A phenylalanine on a strand of NTF2- export protein 2, from Mortierellaceae, lies at the center of the site targeted here, with helices alongside and a proline-rich loop nearby. The binder was a 67-residue minibinder whose long first helix lay across this surface. All structures and all shifts in binding came from computation, and none was checked by experiment.

Target sequence: MLKGNEDMIQWHYHTKEHEDPLSTKERADDPAKDDAKISEVYDAKTGYGLLNSDSLRAHVDISSKGADQFVELYYKLFDTQRGVLNRLYRDSSAILWNGNAYSGITPFSEFYNKLSSSEHIINSYDCHPLPTQSLDPNTPGSIIVNVSGTVKYSNETNPRLFSQSFVLSPDPTNGSFYVWSDCFRFV

Starting binder: EKKWDDMTEEEQADALMIHLRRLQVLQMQLDRLTRGLDDPNLSPAERARRKAAIQREKARITKLHFR

Structure prediction before any mutation:
Amino acid sequence: MLKGNEDMIQWHYHTKEHEDPLSTKERADDPAKDDAKISEVYDAKTGYGLLNSDSLRAHVDISSKGADQFVELYYKLFDTQRGVLNRLYRDSSAILWNGNAYSGITPFSEFYNKLSSSEHIINSYDCHPLPTQSLDPNTPGSIIVNVSGTVKYSNETNPRLFSQSFVLSPDPTNGSFYVWSDCFRFV
Amino acid sequence: EKKWDDMTEEEQADALMIHLRRLQVLQMQLDRLTRGLDDPNLSPAERARRKAAIQREKARITKLHFR
């Protein structure tokens, strides 16, 4: 569903990406010269904007907001509503679970529905946006989410340490993200 | 719009994944504004205006929450 909220109206108007990006008349009067901080990383051709400190910091802050919510929901679903978990994946998802490959959500869900009930405790996670070389200026880049913690299965006495990496990517057919890649391993 | 706590788990899953995409679109738009500051031909007035817009959008994003 298209977001009808007005939260982004000011954003679009100020980008001016539809008007005249390079032919814009400059103002004659500017009282302040900016400190154009130059990033040690300069790759403006990635289309990602990670090359200056303000842009990089903004990406990390926004990605952290999403990562917090994703990690919380993912393991809550796995532990308490595992039948819902499949909605986060697609037939195109690539899954590795302790070295076992599953192509898409159908075979993966058949597998994980046979696991005993579980309790995940998250020790730490990190999130990093991935650069995009999108030809579509409105398609955002992916997010990598790396998680570590423990999982205890009800048929076992001791919890196991695990590491899990997700790549969350835009769904080309709708307005959502999905788990494009999932790599889980006991460590 | 339905509150997060009133959603079923199915609704929460779908809504979160839409929200993540919206956040990434905001990141991309913010990056575009910020990348525009790298243009050496940008007038001081336009640079100041873009910096103000960037700060305003960062403030809006920090107030954005899903719950």

Each step altered the best design so far and was compared with it. Changed residues are the binder's, and the residues they touched are the target's.

The first step, Leu33Val/Ala45Phe/Glu57His, replaced three residues with no steady hold on the target. Computed binding stayed about level, and the starting design remained. The new side chains found no lasting partners either, although the pose shifted.

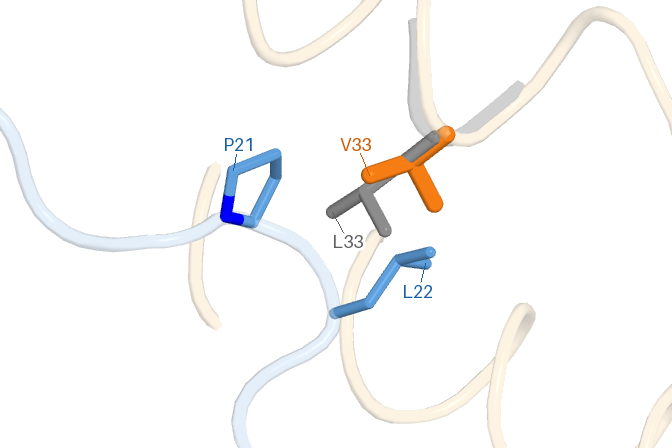
Leu33Val near target Pro21 and Leu22, with the old side chain in gray, the new one in orange and target residues in blue. In every panel, a dashed line is a polar contact in that particular model; only those that persist from model to model count as bonds in the text.

Glu9Ser/Ala13Glu/Asp38Gln came next. Glu9 had rested on Leu77, Gln81 and Val84, Ala13 had grazed Leu73, Leu77, Val84 and Leu88, and Asp38 had brushed Asn52. The predicted effect was strongly negative, and the variant was dropped. It could not be placed reliably on the target. A carboxylate at position 13, facing so many hydrophobic side chains, was a plausible cause, though the changes were not separated.

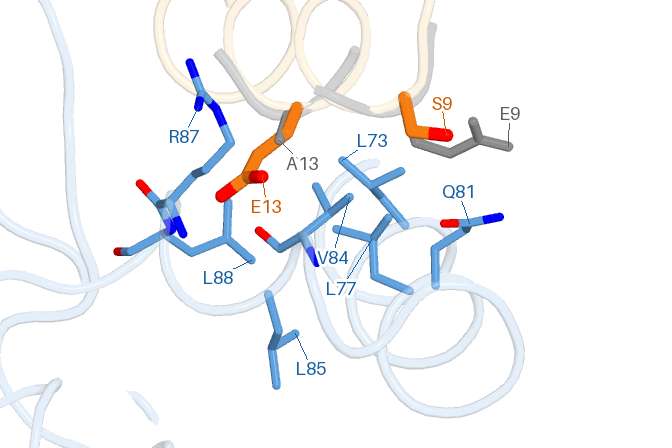
Ala13Glu and Glu9Ser, laid onto the earlier pose, near target Leu73, Leu77, Gln81, Val84 and Leu88.

In Arg21Tyr/Glu57Asn, the outgoing arginine had lain against Pro140, Gly175, Ser176 and Phe177 and hydrogen-bonded to the backbone of Asp171 and Asn174. Glu57 had no steady contact. Computed binding went up, and both changes were carried forward. Tyr21 gave up those hydrogen bonds but kept the packing and added Pro170 and Pro172. Aromatic rings stack well on prolines, which probably explained the gain, since Asn57 stayed clear of the target.

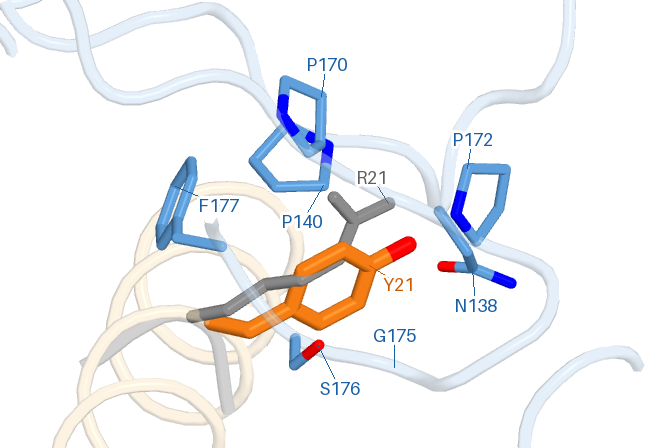
Arg21Tyr among target Pro140, Pro170, Pro172 and Phe177.

Leu23Ala/Thr62Ile/Lys63Arg concerned the margins: Leu23 had only skimmed Ile62, Lys63 had skimmed Glu19, and Thr62 had no regular partner. The predicted effect was neutral, so nothing was kept. Ala23 settled against Trp11 and Ile62, and Arg63 against Ser23, while binder His19 lost its hydrogen bond to Gln69. These small gains and losses may have canceled.

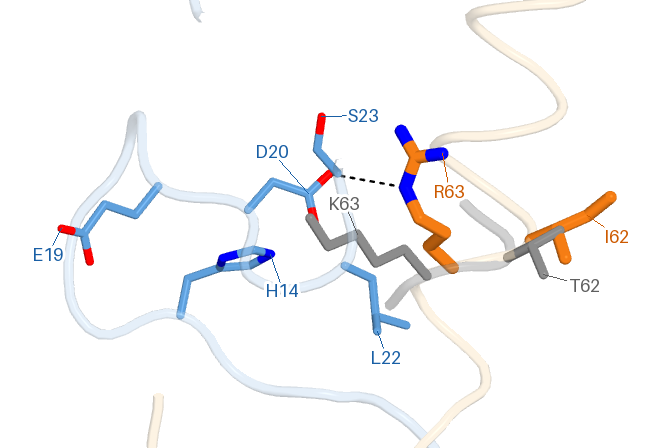
Lys63Arg and Thr62Ile near target Glu19, Leu22 and Ser23.

Trp4Gln/Val25His/Asn57Met took out a tryptophan that had leaned on Leu73, a valine that had met Pro140, and an asparagine with no steady contact. Computed binding went down, and the set was discarded. Gln4 and Met57 held on to nothing, and His25 lay against Asn138 instead of Pro140. Trading two nonpolar contacts for polar side chains was a likely cost.

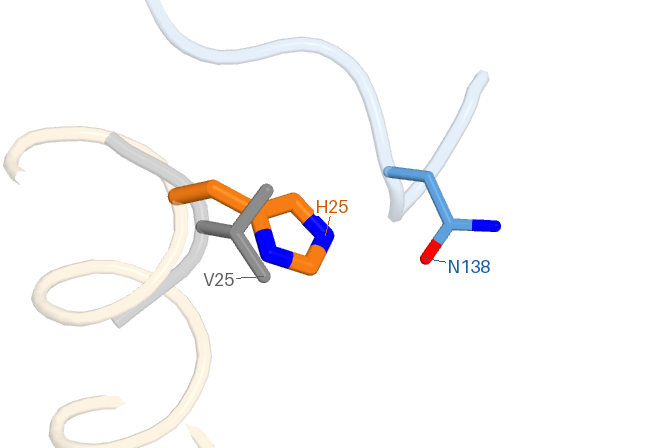
Val25His beside target Asn138.

Before Glu10Asp/Leu33Thr/Arg67Tyr, Glu10 had touched Val84 and Arg87, Leu33 had touched Ile38, and Arg67 had been free. This combination was computed to be unfavorable and was not retained. Asp10 and Thr33 kept the old partners, Thr33 added a hydrogen bond to Asp35, and Tyr67 grazed Tyr13. These contacts did not explain the decline, though binder Arg32 did slip off Ile38 and Tyr42.

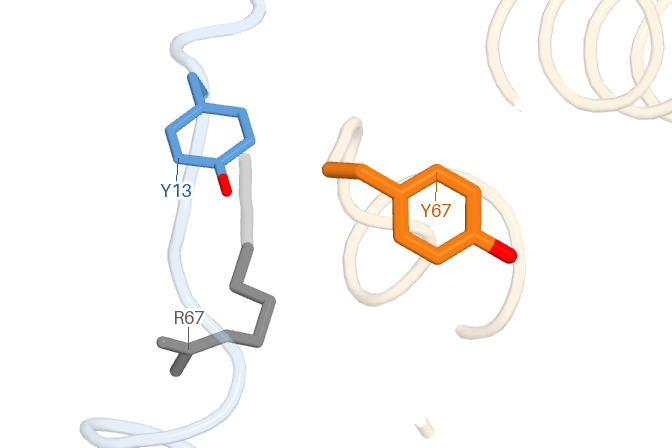
Arg67Tyr near target Tyr13.

Glu9Leu/Thr62Ile replaced the glutamate on Leu77, Gln81 and Val84, along with the unengaged threonine. Predicted binding hardly moved, and the best design so far stood. Leu9 met Lys76, Leu77 and Gln81, while position 62 still had no partner. Leucine suited this partly nonpolar patch, but binder Trp4 left Leu73, perhaps offsetting any benefit.

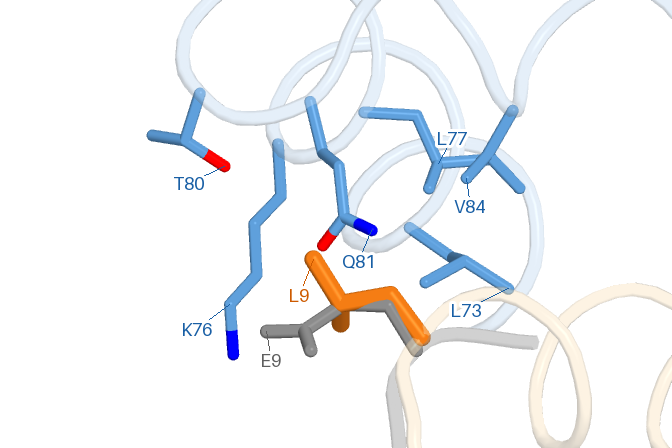
Glu9Leu beside target Lys76, Leu77, Gln81 and Val84.

Leu23Ala/Gln24Phe/Lys63Arg paired two peripheral changes tried earlier with one at the center. Gln24 had hydrogen-bonded to Ser63 and sat against Pro140, Ile143 and Phe177. The predicted effect was positive, and all three were adopted. Phe24 covered those same residues plus His59 and Ile62, Ala23 met Trp11 and Ile62, and Arg63 grazed His12. Because the other two changes had appeared in a neutral step, the likeliest source of the gain was the ring filling a largely hydrophobic pocket.

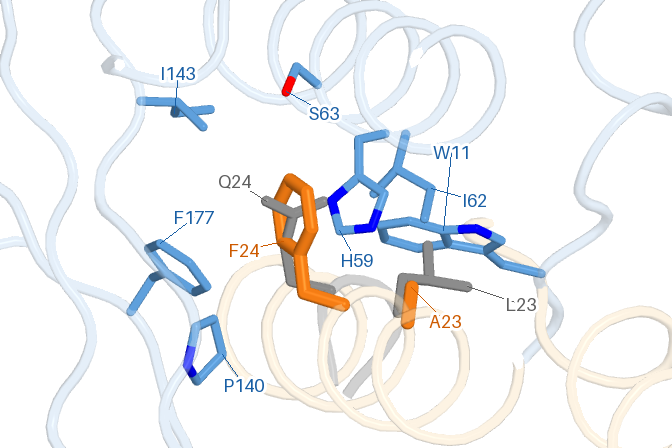
Gln24Phe and Leu23Ala with target Trp11, Ile62, Pro140, Ile143 and Phe177.

Glu1Met/His19Asn/Tyr21His altered the free first residue, a histidine resting on Trp11, and the tyrosine among the prolines. Computed binding was essentially unchanged, and the variant was set aside. Met1 and Asn19 made no steady contacts, while His21 kept all of the tyrosine's partners except Pro172. A smaller flat ring apparently served there too.

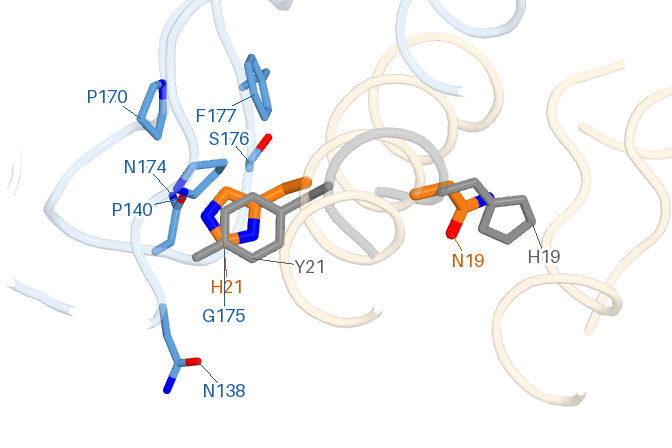
Tyr21His and His19Asn, with target Pro140, Pro170 and Phe177.

With Lys3Arg/Met7Leu/Ala23Leu, only the alanine had been engaged, against Trp11 and Ile62. The predicted effect was negative, so Ala23 and the other two residues stayed. Arg3 brushed Ile9 and His12, and neither leucine held a contact. The pose moved, and binder Glu9 lost a salt bridge to Lys76. Leucine at 23 may have fitted less well once Phe24 was its neighbor.

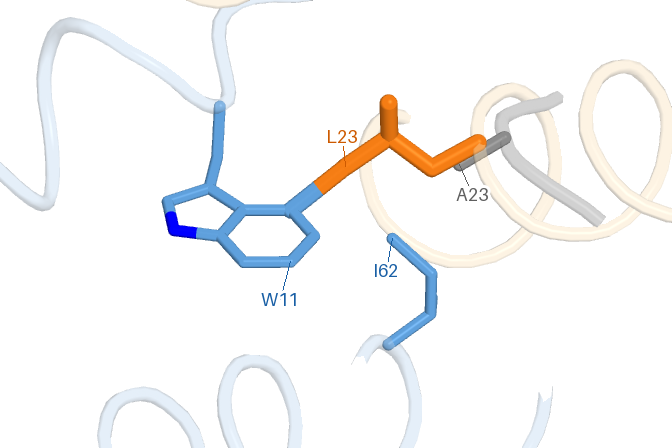
Ala23Leu near target Trp11 and Ile62.

In Glu1Met/Glu9Leu/His65Leu, Glu1 had been free, Glu9 had paired with Lys76 while touching Leu77, Gln81 and Val84, and His65 had rested on His12. Computed binding rose, making this the best design so far. Met1 stayed free, Leu9 lay on Lys76, Leu77 and Gln81, and Leu65 lightly touched Ile62, Lys65 and Gln69. Binder Trp4 now packed against Gln69 and Leu73 and hydrogen-bonded to Glu72. The first two changes had each appeared in neutral steps, so Leu65 or the combination may have helped by reseating the binder.

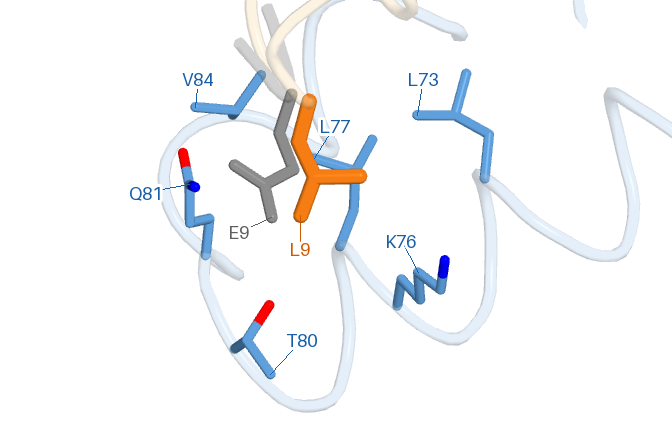
Glu9Leu beside target Leu73, Lys76, Leu77 and Gln81.

Leu20Phe/Phe24Gln/Leu26Glu reached into the core. Leu20 had contacted Ile62, Gly66, Ile143 and Phe177, Phe24 had filled the adjoining pocket, and Leu26 had no steady partner. Computed binding fell sharply, and the changes were rejected. Gln24 regained the Ser63 hydrogen bond but lost Ile143, Phe20 added Ser63, Glu26 stayed free, and binder Trp4 came away. A ring at 20 evidently did not make up for the one removed at 24, and may have been too bulky against Gly66.

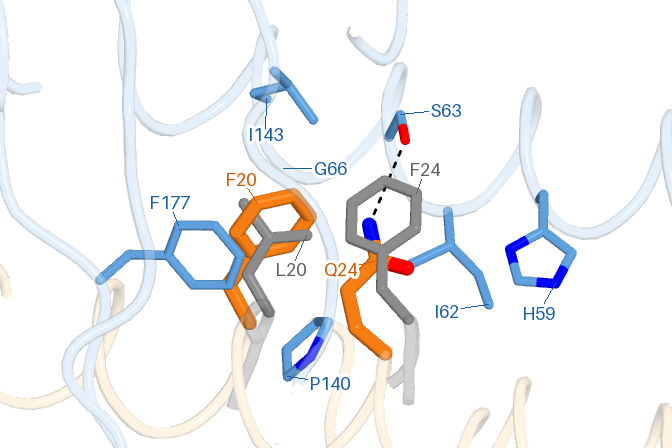
Phe24Gln and Leu20Phe with target Ile62, Ser63, Gly66, Ile143 and Phe177.

Ala23Leu/Ile61Leu changed two residues bordering target Ile62, which Ala23 had grazed and Ile61 had pressed against. The pair was computed to be highly unfavorable and went no further. Leu23 now touched Ile62, but Leu61 did not, and binder Trp4 lost its bond to Glu72. Altered side-chain shapes may have displaced the binder, although the contacts did not account for so large a drop.

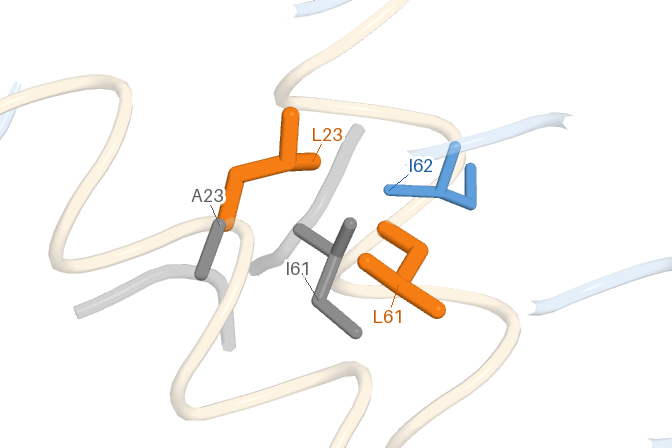
Ile61Leu and Ala23Leu around target Ile62.

Leu20Val/Gln27Val shortened the core leucine, which had spanned Ile62, Gly66, Ile143 and Phe177, and a glutamine lying on Ala58, His59 and Ile62. The predicted effect was large and negative, and neither change was kept. Val27 retained all its partners, whereas Val20 reached only Phe177. Valine probably left a gap in the core, and it is also a poorer helix former than either residue it replaced.

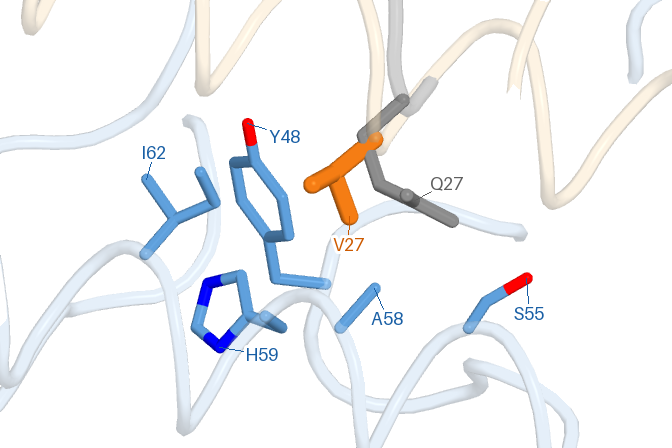
Gln27Val beside target Ala58, His59 and Ile62.

Gln12Met/Met17Leu/Arg56Gln affected three separate patches. Gln12 had touched Leu73, Met17 had reached Phe70, Leu88, Phe177 and Tyr178, and Arg56 had lain on Ala28 and formed a salt bridge with Asp34. Computed binding went down, so the original residues stayed. Met12 still met Leu73, but Gln56 lost both partners, and Leu17 kept only its packing and backbone hydrogen bond with Phe177. The loss of methionine's flexible reach and of the charge pair could both have contributed.

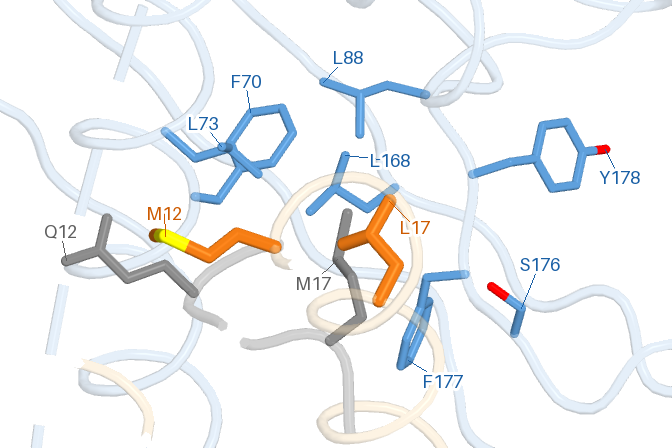
Met17Leu and Gln12Met with target Phe70, Leu73, Leu88, Phe177 and Tyr178.

The best design overall carried Glu1Met/Glu9Leu/Arg21Tyr/Leu23Ala/Gln24Phe/Glu57Asn/Lys63Arg/His65Leu. Its predicted binding was far above that of the starting design, and its interface was modeled with confidence.

Final binder: MKKWDDMTLEEQADALMIHLYRAFVLQMQLDRLTRGLDDPNLSPAERARRKAAIQRNKARITRLLFR

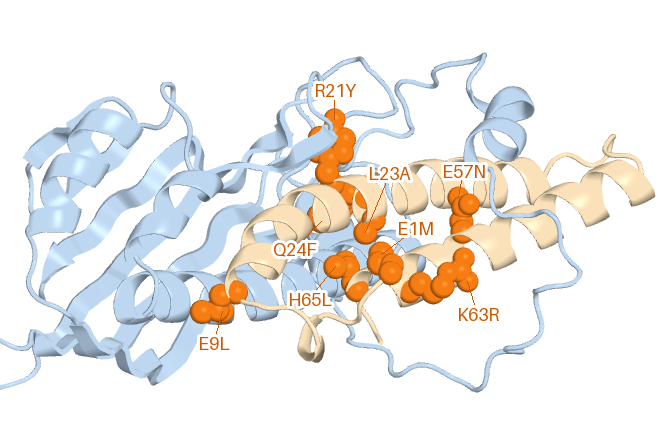
The final complex, with the target in pale blue, the binder in pale orange and side chains that differ from the start as orange spheres.

For this target, the predictions favored a helix that surrounded Phe177 with well-fitted, mostly nonpolar side chains: a long, flexible methionine at binder position 17, leucine at 20, a flat ring such as tyrosine or histidine at 21 against the prolines, and phenylalanine at 24. Around that core, they favored tryptophan at 4 on Leu73, a small alanine at 23, and isoleucine at 61 on target Ile62, with leucines at 9 and 65. Charges sat at the rim, where binder Glu10 and Asp14 paired with Arg87, Arg32 with Asp35, and Arg56 and Arg60 with Asp34. Although changes were always tested in groups, the predictions argued against a charge at 13, a larger or smaller residue at 20, and polar replacements at 4 or 24.